Engineer: A glycine sits in a helix of this target, protein adenylyltransferase, leaving a gap among bulky hydrophobic neighbours. A helical minibinder of 89 residues lies across it.

The target sequence is MFMSQDRPKLSLEALRQRRSDILQIAKAHGARNVRVFGSVARGDEGSDSDIDLLVDLEPRRNLMDLGHLIMDLQDLLGRRVDVVEPEALHWYIRDRVLKEAVVL

The starting binder is SIFSDEFLRLLEQFVRAFVNNGRLSDKQLDEFIEFLIEEVGKENPEFGKELAESYRKEREKGYSSEEAYREIKRKLKRNFPELRKYFDQ

How do they meet?

Analyst: All structures and binding outcomes here come from computation, with nothing measured. The glycine is the target's Gly67, flanked by Leu63, Met64, Ile70 and Met71. The binder's first helix covers this patch and reaches the target's Asp75 and Asp82 with arginines, while its second helix meets Leu63 and Met64.

Engineer: That design is the baseline. What does Phe35Val, in the binder's second helix, do?

Analyst: The variant is expected to be a far weaker binder. Phe35 rests against the target's Met64, and with valine no reliable complex is predicted. The short, branched side chain probably cannot reach the methionine, and it also suits a helix less well.

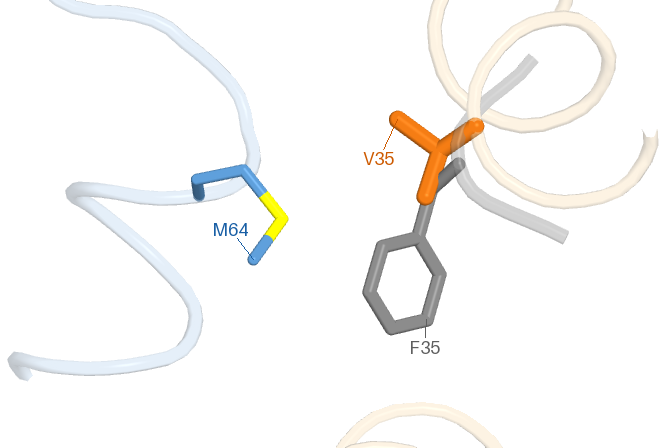
Phe35Val beside the target's Met64, with the old side chain gray, the new one orange and target residues blue. Each close-up shows one of several predicted models, with close polar atoms joined by dashes; the text goes by what most predictions agree on, which may be fewer bonds.

Engineer: What about Gly22Met, in the loop after the binder's first helix?

Analyst: It ranks far worse. Gly22 only grazes the target's Ala88, yet methionine leaves the binding arrangement uncertain. The loop may need a backbone shape that glycine adopts easily, or it may lack room for a large side chain.

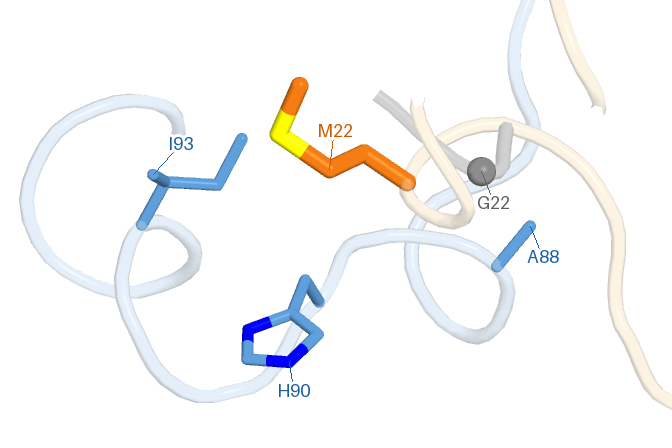
Gly22Met with the target's Ala88, His90 and Ile93.

Engineer: And Leu10Phe, in the first helix?

Analyst: That replacement is predicted to be very harmful. Leu10 lies against the target's Gly67 and Met71, and phenylalanine yields no trustworthy placement. The hollow over the glycine apparently fits leucine but not a larger, rigid ring.

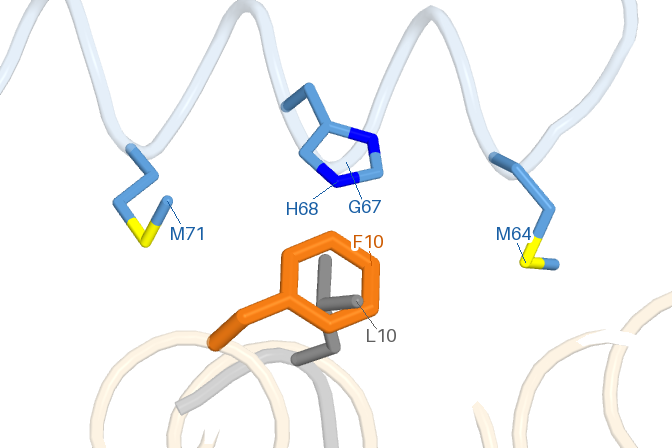
Leu10Phe with the target's Met64, Gly67, His68 and Met71.

Engineer: Back in the loop, how does Gly22Leu fare?

Analyst: It is expected to hurt badly. Leucine does reach the target's Asp82 and Val84, but the binder's Arg23 loses contact with the target's Phe37. Since methionine also fares poorly, I infer that bulk here disturbs the loop, whatever new surface it touches.

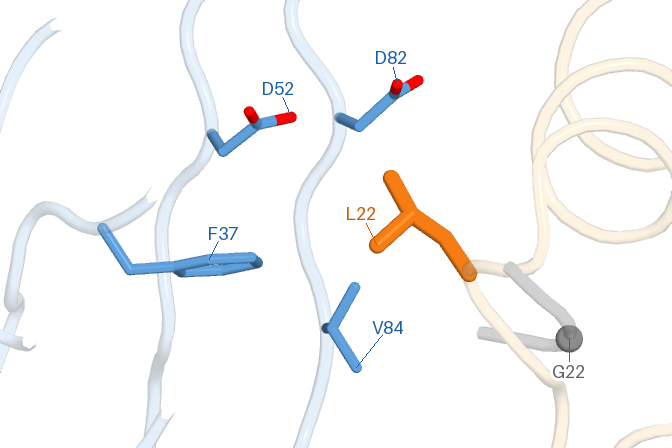
Gly22Leu with the target's Phe37, Asp52, Asp82 and Val84, the old binder overlaid on the new pose.

Engineer: What happens with Gln13Ile, in the first helix?

Analyst: This variant ranks better and becomes the baseline. Glutamine lies against the target's Ile70, whereas isoleucine covers Met71 as well, and the binder's Leu24 settles onto the target's Leu63. The binder's Arg23 gives up Phe37 and its salt bridges to Asp52 and Asp82. Matching a hydrophobic patch with a hydrophobic side chain seems to outweigh those losses.

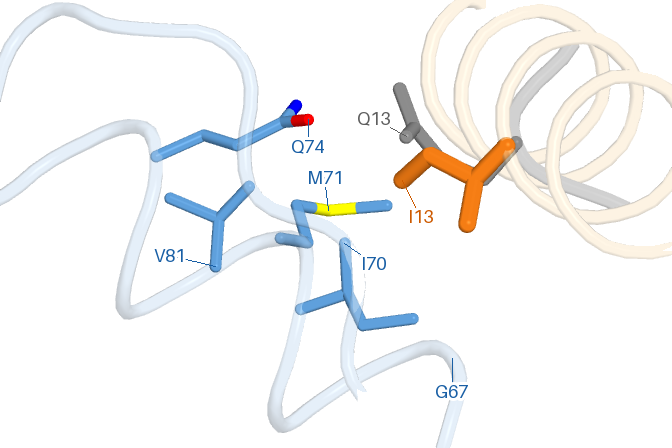
Gln13Ile with the target's Gly67, Ile70, Met71, Gln74 and Val81.

Engineer: With Ile13 in place, what does Gln28Arg do in the second helix?

Analyst: It is predicted to be harmless, with no clear gain, so glutamine stays. Gln28 now only brushes the target's Leu63, Leu66 and Glu85. Arginine lies along Asn62 and Leu63 and forms a salt bridge with Glu85, while the binder's Leu24 leaves Leu63. These changes may cancel, and an exposed salt bridge often adds little.

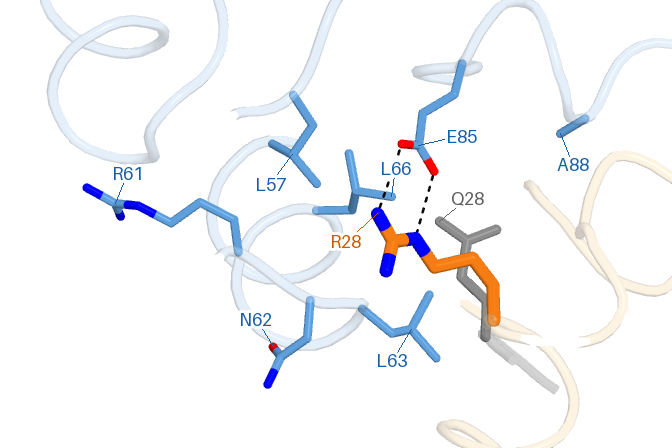
Gln28Arg with the target's Leu57, Arg61, Asn62, Leu63, Leu66, Glu85 and Ala88.

Engineer: And Arg23Lys, in the loop?

Analyst: The ranking is about the same, and the baseline keeps arginine. In this comparison either side chain just skims the target's Ala88. The positive charge is preserved, and there seems to be little contact to lose.

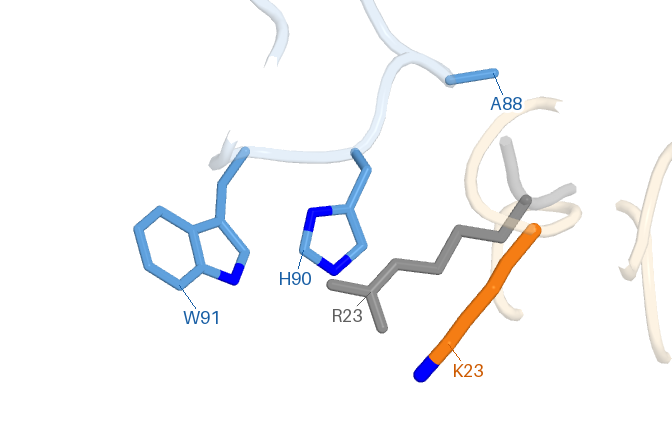
Arg23Lys with the target's Ala88, His90 and Trp91.

Engineer: How about Glu6Gln, early in the first helix?

Analyst: It is expected neither to help nor to hurt, and it is not adopted. Glu6 makes a hydrogen bond to the target's His68, while glutamine only lightly touches His68 and Met71. That bond presumably contributes little, as is common where water competes for it.

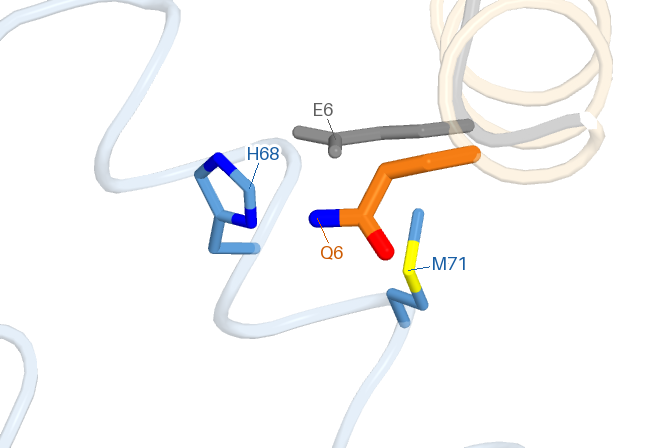
Glu6Gln with the target's His68 and Met71.

Engineer: What comes of Phe32Leu, in the second helix?

Analyst: The variant is expected to be a stronger binder, and it takes over as the baseline. Phe32 presses on the target's Leu63, whereas leucine hardly meets it, so the contacts don't explain the gain. Perhaps a smaller hydrophobic side chain lets the binder's helices settle better around Leu63.

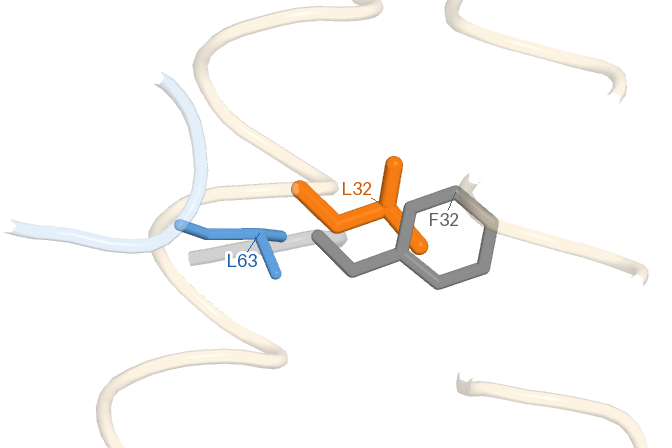
Phe32Leu beside the target's Leu63.

Engineer: The baseline now carries Ile13 and Leu32. What about Asn21Pro, at the end of the first helix?

Analyst: It is predicted to be highly harmful. Asn21 has only a glancing contact with the target's Asp82, and proline has no consistent one. The binder's Arg23 regains its salt bridge to Asp52, but its Phe18 and Leu24 both lose the target's Leu63. Proline restricts the backbone and lacks an amide hydrogen, so it probably distorts the helix end and shifts those neighbours.

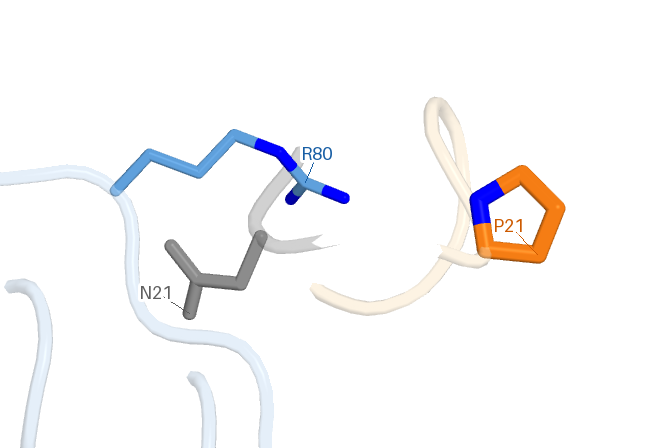
Asn21Pro with the target's Arg80, the old binder overlaid on the new pose.

Engineer: And Glu31Ala, in the second helix?

Analyst: That ranks worse. Glu31 lies against the target's Leu63 and forms a hydrogen bond to its backbone. Alanine keeps the packing but cannot make the bond, and the binder's Leu24 also slips off Leu63. The glutamate likely helps fix this edge of the interface in position.

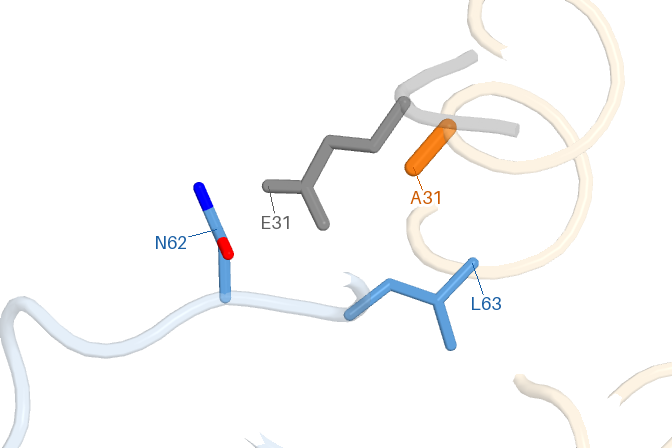
Glu31Ala with the target's Asn62 and Leu63.

Engineer: What does Leu24Phe do in the loop?

Analyst: A weaker binder is expected. Leucine and phenylalanine both lie against the target's Leu63, so the contacts give no clear reason. The ring may crowd a spot that other binder side chains already surround.

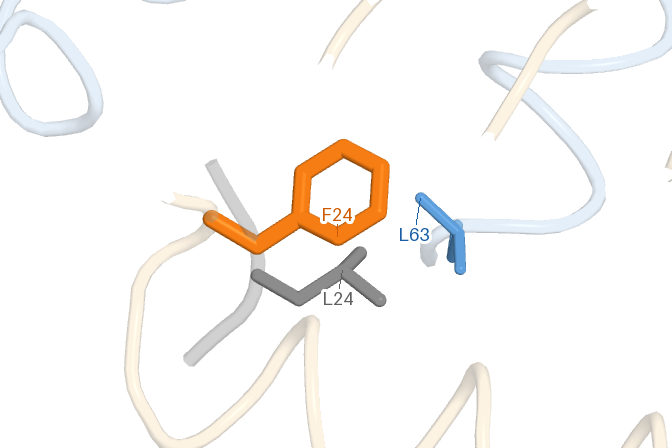
Leu24Phe beside the target's Leu63.

Engineer: And Leu24Val?

Analyst: Valine is predicted to be harmless but no improvement, so Leu24 remains. The shorter side chain loses steady contact with the target, while the binder's Gln28 moves against Leu63 and may compensate. This position seems to tolerate less bulk more readily than extra bulk.

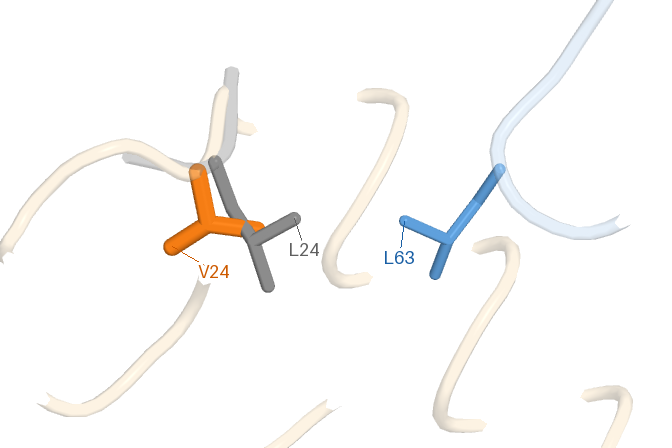
Leu24Val beside the target's Leu63.

Engineer: How does Phe14Asp fare, in the first helix?

Analyst: It ranks far below the baseline. Phe14 spans the target's Leu63, Met64 and Gly67, and with aspartate the binder has no dependable predicted position. The likely cause is that a short, charged side chain both uncovers this hydrophobic surface and is costly to bury against it.

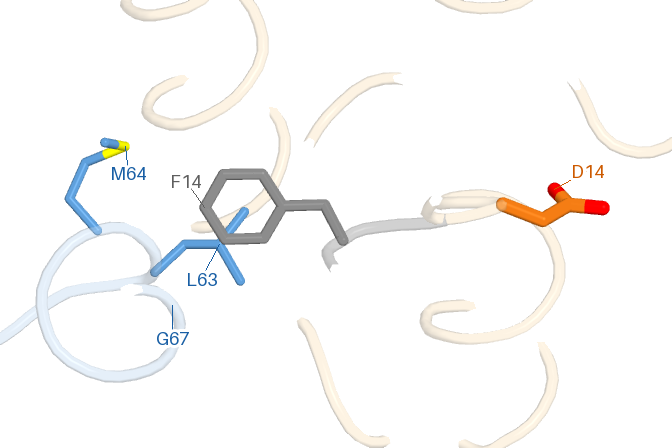
Phe14Asp with the target's Leu63, Met64 and Gly67, the variant overlaid on the earlier design's pose.

Engineer: What about Leu10Gln, a turn earlier?

Analyst: The replacement is expected to hurt greatly. In this baseline Leu10 nestles against the target's Gly67, His68 and Met71, and glutamine gives no convincing complex. It is close to leucine in size but polar. Taken with phenylalanine, this suggests the spot needs both the right shape and a nonpolar surface.

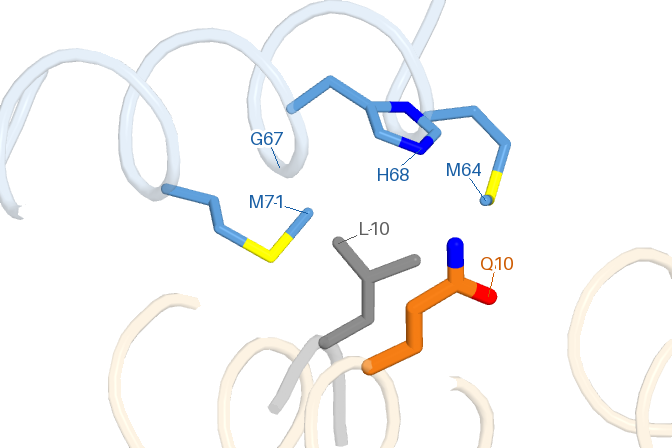
Leu10Gln with the target's Met64, Gly67, His68 and Met71, the variant overlaid on the earlier design's pose.

Engineer: And Ile13Thr, on the same helix?

Analyst: A much weaker binder is expected. Threonine keeps the target's Ile70 but loses Met71, the contact that isoleucine adds over glutamine. It is branched like isoleucine but shorter and more polar, so branching alone appears insufficient.

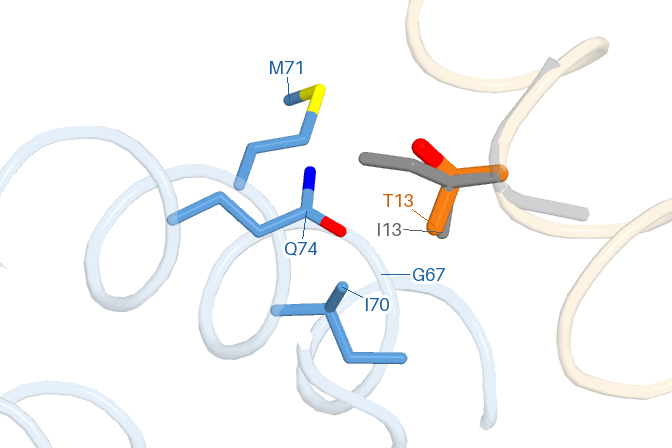
Ile13Thr with the target's Gly67, Ile70, Met71 and Gln74.

Engineer: What does Asn79Gln do, in the binder's fourth helix?

Analyst: It ranks level with the baseline, which keeps asparagine. Neither side chain has a lasting contact with the target, and a similar amide away from the interface plausibly changes little.

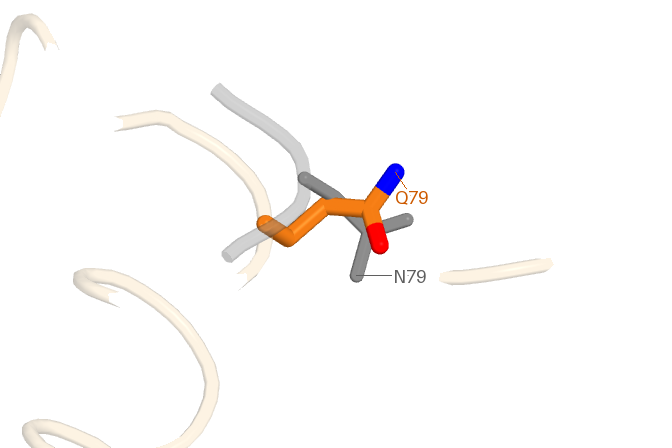
Asn79Gln, with no target residue near enough to be drawn.

Engineer: How about Leu32Gln, in the second helix?

Analyst: It is predicted to be severely harmful. Leu32 scarcely reaches the target's Leu63, yet glutamine leaves the complex without a credible arrangement. Phenylalanine and leucine both support one, so this position may need to be hydrophobic for the binder's own packing.

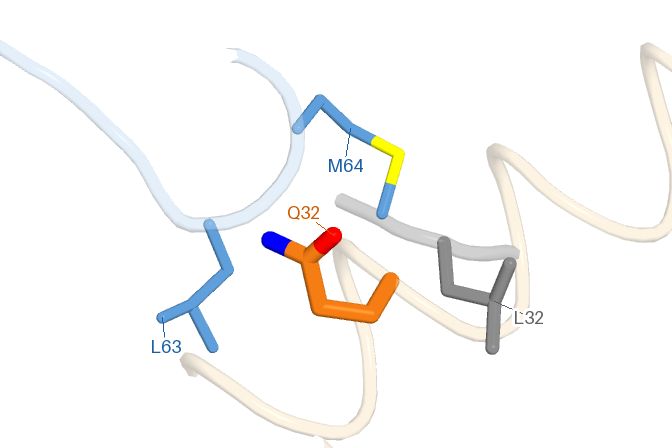
Leu32Gln with the target's Leu63 and Met64.

Engineer: And Ile13Arg, in the first helix?

Analyst: That variant ranks far worse. Arginine keeps the target's Ile70 and forms a hydrogen bond to Gln74, but it loses Met71 and lies against the like-charged Arg80. The binder's Arg16 loses Gln74 and Arg80, and its Leu10 loses His68. Arg23 recovers Phe37, Asp52 and Asp82 without rescuing the result. As with glutamine and threonine, missing Met71 probably matters, and charge repulsion may add to the cost.

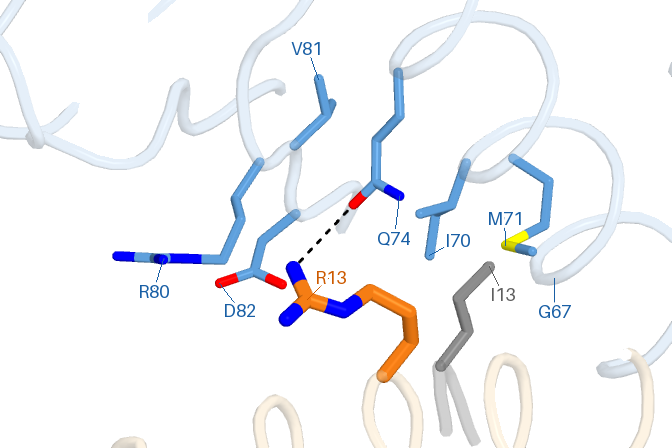
Ile13Arg with the target's Gly67, Ile70, Met71, Gln74, Arg80, Val81 and Asp82.

Engineer: Which design comes out best overall?

Analyst: The one carrying Gln13Ile and Phe32Leu. It ranks far better than the start, and its interface is predicted with confidence.

Its sequence is SIFSDEFLRLLEIFVRAFVNNGRLSDKQLDELIEFLIEEVGKENPEFGKELAESYRKEREKGYSSEEAYREIKRKLKRNFPELRKYFDQ

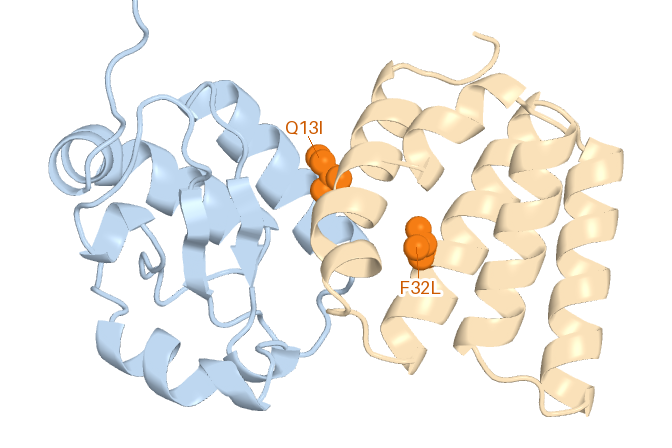
The whole final complex, with the target pale blue, the binder pale orange and the side chains that differ from the start as orange spheres.

Engineer: So what does this target want from a binder?

Analyst: The predictions favor closely fitted hydrophobic cover of the target's helix from Leu63 to Met71. On the binder, that means leucine at 10 over Gly67, isoleucine at 13 across Ile70 and Met71, phenylalanine at 14 on Leu63 and Met64, and phenylalanine at 35 on Met64. Phe18 adds cover of Leu63, Leu66 and Ile70, though no variant tests it. Leucine at 32 and glycine at 22 appear to support the fit, and glutamate at 31 holds the backbone of Leu63.

The binder's Arg9 and Arg16, also untested, pair with the target's Asp75 and Asp82. Positions 6, 23 and 28 tolerate the polar replacements tried, and extra salt bridges bring no evident reward. The predictions argue against polar or charged side chains at 10, 13, 14 and 32, rings at 10 and 24, bulk at 22, proline at 21, and shortening the side chains at 31 and 35.